A surface that mixes exposed nonpolar side chains, polar groups and open stretches of backbone asks a binder for several kinds of chemistry at once. The site considered here, on a thioredoxin family protein from Bacillaceae, posed that problem across a patch of helices and loops. The binder was a nanobody of 117 residues.

Target sequence: MRKLSLDHIEETVQKQTYAALYLFTPLCGTCLVAGKMVDVTEKLFPQVAFIKADLNYIPAIADRYAVESVPCMLLFHTGRLVNKIYAFQSVPYLHEELNHLIRADSI

Starting nanobody: QWQLVESGGGLVQAGGSLRLSCTASGFTLSTWSVGWYRQTAGNEREWVAFIDTDGGTDYADSVKGRFTISRDNAKNTVYLQMNSLKPEDTAVYYCAAISGSSGRLSWGQGTPVTVSS

A model of the two together, with the target as the first chain:
């Protein structure tokens, strides 16, 4: 399972207008299902930088954003956390949430 | 009701050893991934080691060869054996667990470790 550094995550979140951080653990069954939805959604939003990270290795993220469980997706606009998703529901649901993220600039 | 409690911290001289314990009450720890983390003043928590539900382990480079994580399911406890301690290992040590089934994250309260030179 890939171990991502906190520095890489922070660099992406700070440098990209839109970022989505998907947090999972490798032996979590609900994370497998949610991860497949995230993979599909990622292909629909090339303007959003997606990061997928094993929460076991990055406790600072759990502390910083008050992450209480996995799977969890954190949505960032210009380095600022704007949404925290625990109930992934469906690809249409995630599509709507990412549309809200990228449309925030137009209003 | 659901608690993780760390114990075994204290003051030790450099080169010494300590064994930390992380005991769960209210849930069965054997089906959770468990990690040890540490924090110094002014810094964020850093990962030290973890043991997954299948018994697989991993360690931060700074502790490889000196620290060993282990699980005793009969005691509902995860241990961190810390050998060849250095002053740089001084921190508050926390355990955390993530459920393999629900994904719920639970933290302990922390146990301080001081390694004097």
């Amino acid at each position: 399972m890939r171990k991502l550094s906190l520095d890489h995550i922070e660099e992406t979140v700070q440098k990209q207008t839109y970022a989505a951080l998907y947090l999972f653990t490798p032996l979590c069954g609900t994370c497998l299902v949610a991860g497949k939805m995230v993979d599909v959604t990622e292909k629909l939003f090339p303007q959003v930088a997606f990061i997928k990270a094993d929460l076991n290795y990055i406790p600072a993220i759990a502390d910083r954003y008050a992450v209480e469980s996995v799977p969890c997706m954190l949505l960032f606009h210009t380095g600022r956390l704007v949404n925290k998703i625990y109930a992934f529901q469906s690809v249409p649901y995630l599509h709507e949430e990412l549309n809200h993220l990228i449309r925030a600039d137009s209003i | 009701q659901w608690q993780l409690v760390e114990s075994g911290g204290g003051l030790v001289q450099a080169g010494g050893s300590l064994r930390l314990s992380c005991t769960a009450s209210g849930f069965t720890l054997s089906t959770w991934s468990v990690g040890w983390y540490r924090q110094t003043a002014g810094n964020e928590r850093e990962w030290v080691a973890f043991i997954d539900t299948d018994g697989g382990t991993d360690y931060a480079d700074s502790v490889k060869g000196r620290f060993t994580i282990s699980r005793d399911n009969a005691k509902n406890t995860v241990y961190l054996q810390m050998n060849s301690l250095k002053p740089e290992d001084t921190a508050v040590y926390y355990c955390a667990a993530i459920s393999g089934s629900s994904g719920r994250l639970s933290w302990g309260q922390g146990t301080p470790v001081t390694v004097s030179s």

All structures and binding outcomes were computational estimates, and none was measured. Residues are numbered sequentially along each chain, without an antibody numbering scheme, and all mutations were in the nanobody.

In the starting model, CDR1, CDR2 and framework side chains gathered around target N56, Y57 and P59, while CDR3 made backbone hydrogen bonds to target E68 and V70. This nanobody served as the initial running best.

The first design combined S33Q/I98S. In CDR1, S33 had hydrogen-bonded to target N56, and in CDR3, I98 had rested against target T25 and L55. The pair ranked far lower than the start and was discarded. No reliable binding geometry emerged, so the longer polar side chain, the loss of nonpolar bulk, or both could have been responsible.

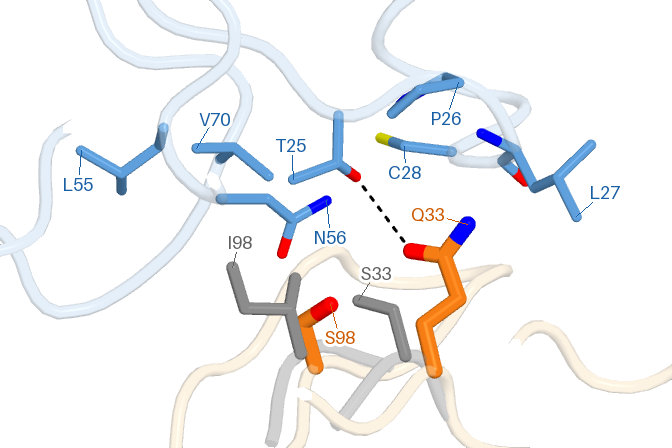
S33Q/I98S near target T25, L55 and N56, with old side chains in gray, new ones in orange and target residues in blue. Each close-up shows one of several predicted models, with close polar atoms joined by dashes; the text counts only contacts that most of the models share.

S33D/G100S changed the same partner of target N56, along with a CDR3 glycine that grazed target L27, C28 and G29. This design scored above the start and became the running best. D33 kept the hydrogen bond, and S100 made the same faint contacts. A carboxylate may accept a stronger bond from the asparagine amide, although neither mutation was tested alone.

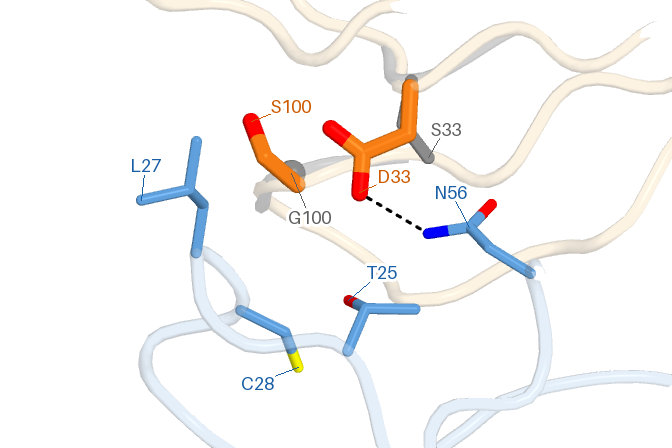
S33D/G100S beside target T25, L27, C28 and N56.

In D54G/R104Y, the CDR2 aspartate had leaned on target L27, and the CDR3 arginine had brushed target E68 and S69. The combination was predicted to weaken binding and was not kept. Y104 settled against target S69, but G54 scarcely reached target L27, a loss that may have outweighed the new contact.

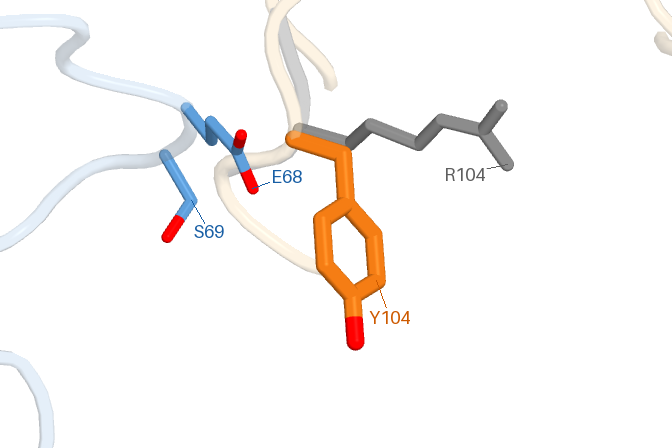
R104Y with target E68 and S69.

D58E/S100L lengthened a CDR2 aspartate that formed salt bridges with target R2 and K3 and both packed against and hydrogen-bonded to target Y57. It also enlarged the serine skimming target L27, C28 and G29. The design scored far below the running best and could not be placed with confidence. Disturbed polar geometry or crowding at the target loop were both plausible causes.

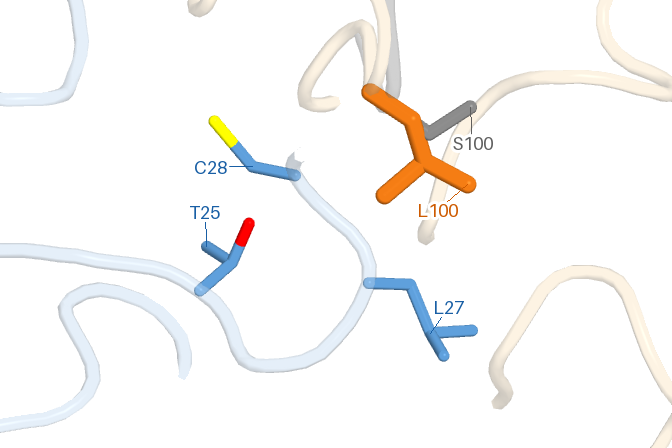
S100L laid onto the earlier design's pose, near target T25, L27 and C28.

The single mutation D52T replaced a CDR2 residue lying against target L27. It ranked about level with the running best, which was retained. Threonine made only a glancing contact with that leucine, suggesting that close packing from position 52 mattered little.

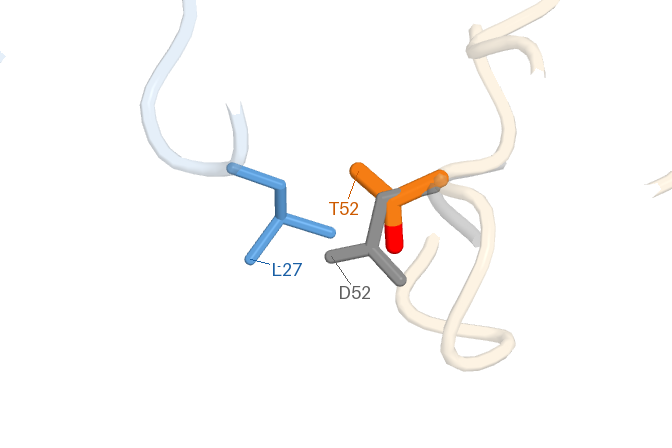
D52T next to target L27.

S100L/G103D altered two CDR3 residues: the serine at the edge of target L27, C28 and G29, and a glycine whose backbone hydrogen-bonded to that of target V70. Together they were predicted to diminish binding sharply. No dependable complex was obtained. Added bulk may have kept CDR3 from seating, but the two effects could not be separated.

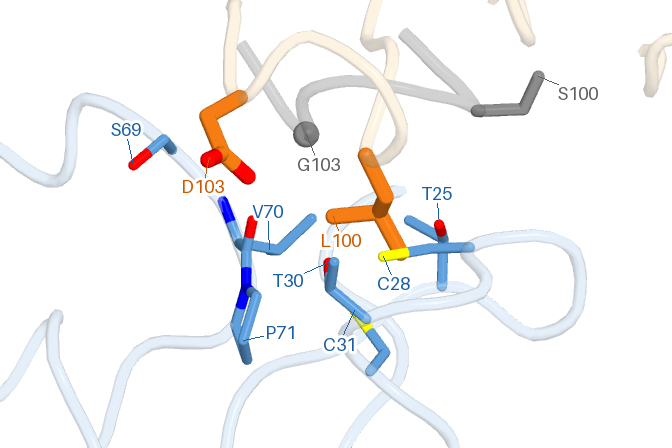
S100L/G103D superimposed on the earlier design's pose, with target C28, T30, S69 and V70.

F50Y/Y59F exchanged aromatic residues in CDR2, where F50 had packed against target N56 and Y57 and the nanobody's Y59 had no lasting contact. The design ranked far lower than the running best. Y50 touched the same partners and F59 stayed out of the interface, so the contacts alone did not explain the drop.

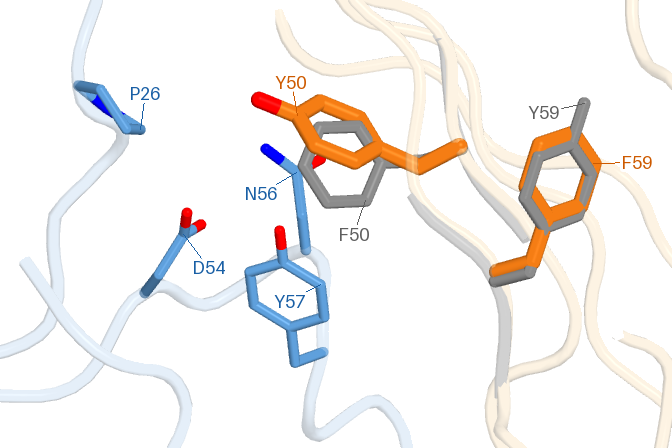
F50Y/Y59F with target P26, N56 and Y57.

At the CDR3 positions changed by S101E/S102T, the first serine had made no steady contact and the second had only grazed target V70. The pair was predicted to boost binding and was carried forward. Neither new side chain gained a partner, but neighboring S100 now packed against target L27. The benefit may have come indirectly, through the shape of the loop.

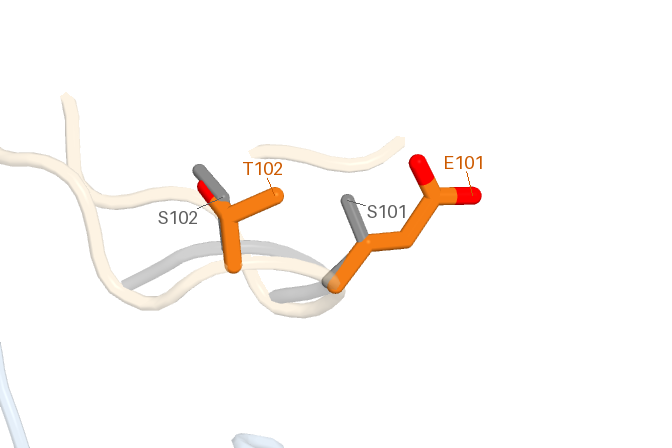
S101E/S102T, with no target residue close enough to be drawn.

F50L put an aliphatic side chain in place of the ring that lay against target N56 and Y57. It ranked higher and became the new running best. Leucine kept both partners, and I98 gained contact with target N56, while framework R45 lost its packing against target D63. The smaller residue perhaps let the nanobody close more snugly around the asparagine.

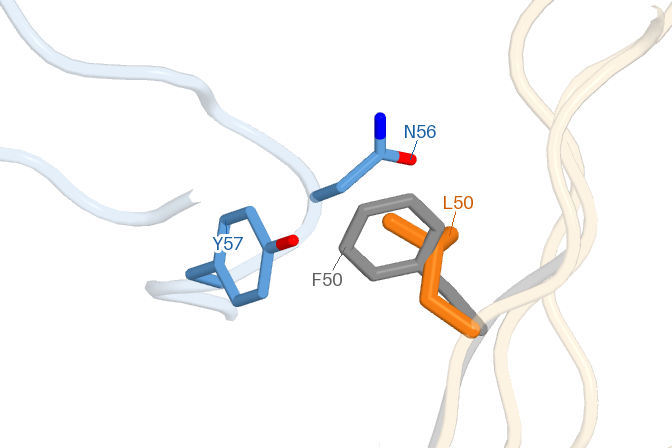
F50L against target N56 and Y57.

L50I/I98Q then varied two nonpolar residues that shared target N56, with L50 also touching target Y57 and I98 touching target T25 and L55. The result scored far below the running best, and its placement on the target was uncertain. Branching nearer the backbone at 50 or a polar amide at 98 could have spoiled the fit.

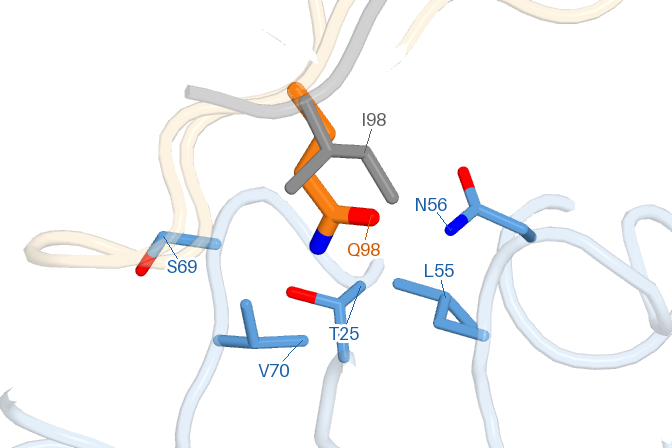
I98Q laid onto the earlier design's pose, among target T25, L55, N56 and V70.

L50F/S100L restored phenylalanine opposite target N56 and Y57 and replaced the serine now resting on target L27. This was predicted to weaken binding greatly. Both new residues kept those contacts, but nanobody D54 lost its packing against target L27. Undoing F50L probably explained part of the loss, and leucine at 100 may have added to it.

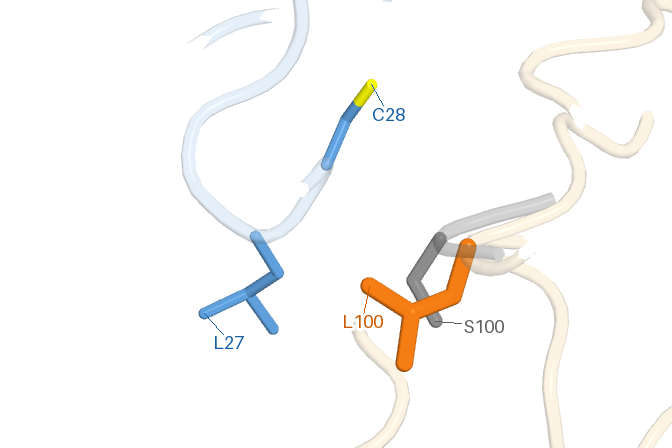
S100L beside target L27 and C28.

With I98F/S100D, an aromatic ring replaced the isoleucine touching target T25, L55 and N56, and a charge replaced the serine on target L27. The design ranked far lower. F98 no longer met target T25, and D100 had no stable contact. Nanobody D52 and D54 also came off target L27, and R45 off target P59, a spread of losses that suggested a shifted interface.

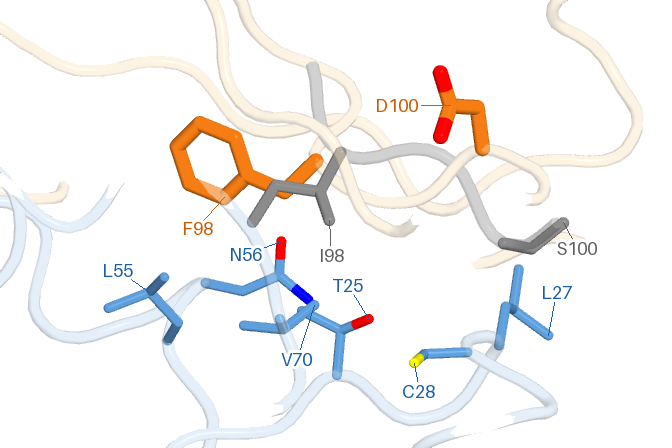
I98F/S100D with target T25, L27, L55 and N56.

L50Y changed only the leucine facing target N56 and Y57, and it scored far below the running best. Tyrosine retained both partners, but I98 lost target N56 and nanobody D54 lost target L27, although R45 regained its packing on target D63. As in the earlier design containing Y50, the ring and its hydroxyl may have been too large or too polar for the space.

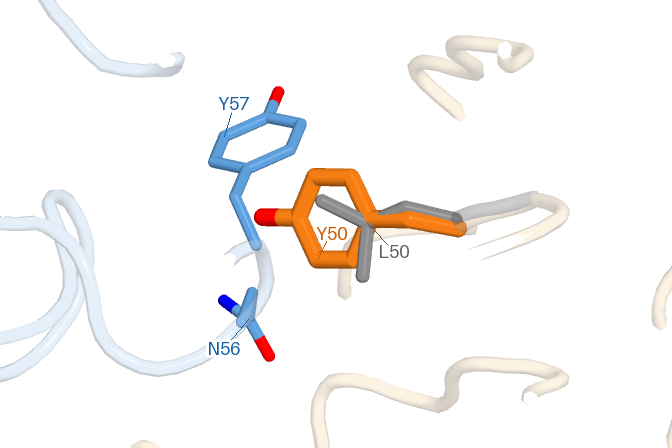
L50Y facing target N56 and Y57.

I98L/L105K rearranged the branching of the side chain on target T25, L55 and N56 and replaced a CDR3 leucine whose backbone bonded to that of target E68. The mutations were predicted to diminish binding severely. L98 kept its partners, but K105 disengaged, G103 took up a backbone bond to target E68, and S100 reached target C28. CDR3 seemed to have slipped, and the D33 bond to target N56 and the CDR2 packing on target L27 were lost.

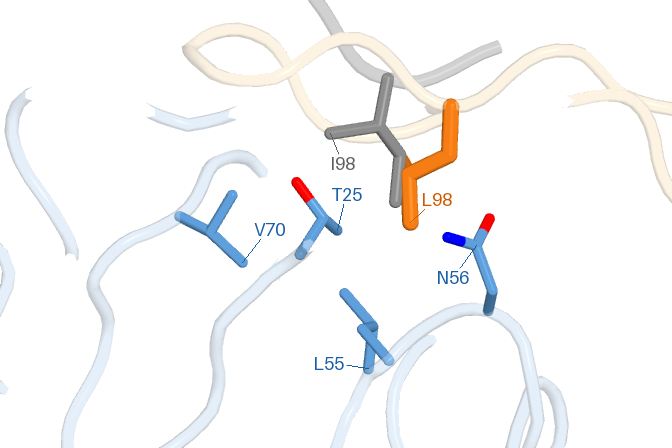
I98L among target T25, L55, N56 and V70.

D33P substituted proline for the aspartate that hydrogen-bonded to target N56. It ranked far lower than the running best. Proline only brushed target T25 and N56. Framework W47 gained target P59, but D58 lost its bond to target Y57 and CDR2 lost its packing on target L27. Proline has no side-chain hydrogen-bonding group and restricts the backbone, and either property could have mattered.

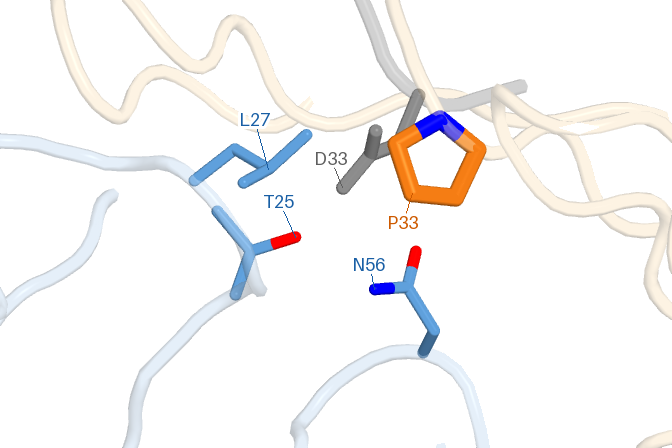
D33P near target T25, L27 and N56.

I98Q/G103V altered the isoleucine against target T25, L55 and N56 and the glycine bonded to the backbone of target V70. A large weakening of binding was predicted. Q98 hydrogen-bonded to target T25 but left its other partners, and V103 touched target V70 without the backbone bond. D33 traded its bond to target N56 for contact with target L27, which CDR2 released. The new hydrogen bond apparently could not repay these losses.

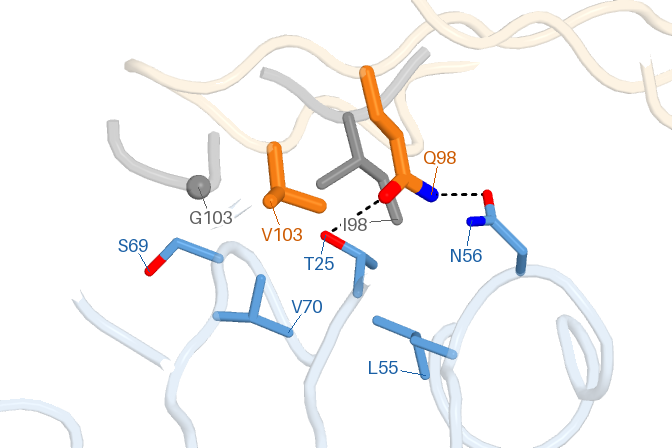
I98Q/G103V with target T25, L55, N56, S69 and V70.

I98T, on its own, put a smaller and more polar branched residue in place of the isoleucine spanning target T25, L55 and N56. The design scored far below the running best. Threonine reached only target T25, and nanobody D54 lost target L27. This was the most direct evidence that position 98 needed the nonpolar reach of isoleucine.

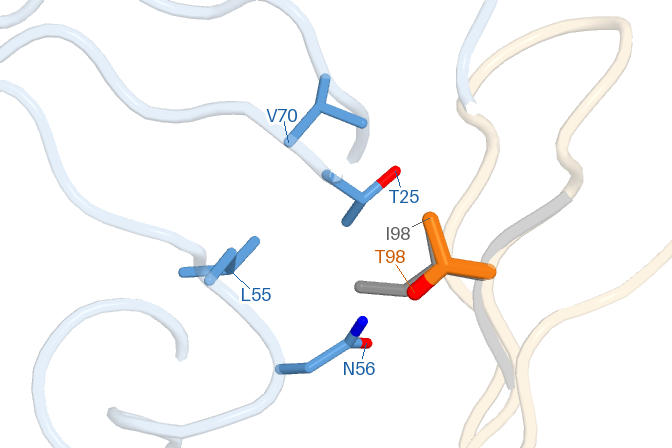
I98T beside target T25, L55, N56 and V70.

G103M added a long side chain to the glycine paired with the backbone of target V70. The mutation was predicted to diminish binding greatly. The backbone bond vanished, and methionine merely skimmed target E68. D33 again moved from target N56 to target L27, which CDR2 released, and new framework contacts with target K3 and D63 did not compensate. Glycine probably allowed a close approach or a backbone shape that larger residues could not.

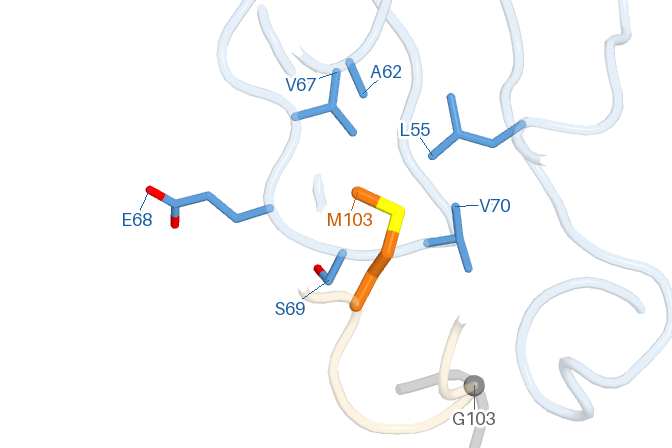
G103M with the old binder laid onto the new pose, near target V67, E68, S69 and V70.

L50S/G103Y shrank the leucine on target N56 and Y57 and placed a ring on the glycine bonded to target V70. The design ranked far lower, and no trustworthy arrangement of the complex was found. Lost nonpolar packing and an obstructed backbone pairing were both possible reasons.

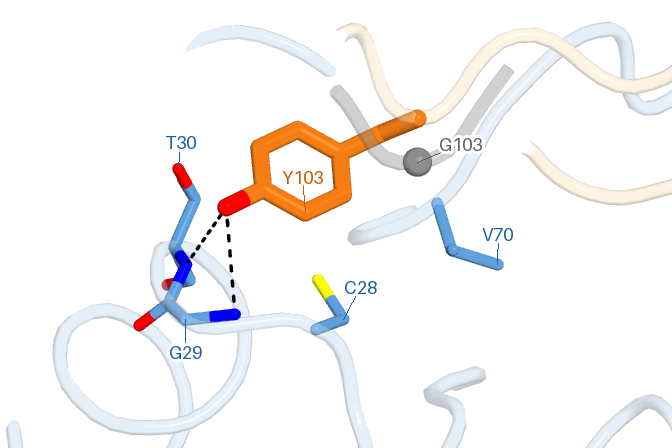
G103Y near target C28, G29, T30 and V70.

The best design overall carried S33D/F50L/G100S/S101E/S102T. It ranked far higher than the starting nanobody, and its interface was predicted with confidence.

Final nanobody: QWQLVESGGGLVQAGGSLRLSCTASGFTLSTWDVGWYRQTAGNEREWVALIDTDGGTDYADSVKGRFTISRDNAKNTVYLQMNSLKPEDTAVYYCAAISSETGRLSWGQGTPVTVSS

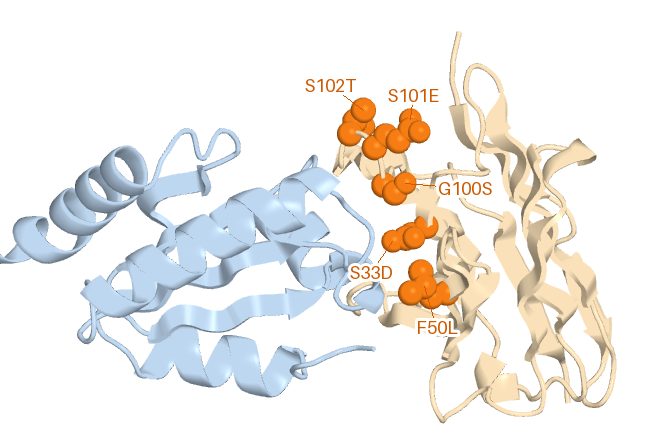
The whole final complex, with the target in pale blue, the nanobody in pale orange and side chains that differ from the start as orange spheres.

The predictions favored a binder that fitted closely around target N56, with a short hydrogen-bonding side chain at 33, leucine in preference to an aromatic ring at 50, and isoleucine at 98. They also favored a CDR3 that paired its backbone with target V70 and E68 through G103 and L105. D33, S100, E101 and T102 arrived in pairs, so their individual worth remained unresolved. Around this core, D58 and W47 held target Y57, Y37 and W107 met target P59, and E44 and R45 formed salt bridges with target R64 and D63, though none of these was varied alone.

The clearest things to avoid were proline at 33, tyrosine at 50, threonine at 98 and methionine at 103. Every design that replaced I98 or G103, or put leucine or aspartate at 100, ranked far lower, although most carried a second mutation. In these models, the target favored compact nonpolar packing and intact hydrogen bonds over added bulk.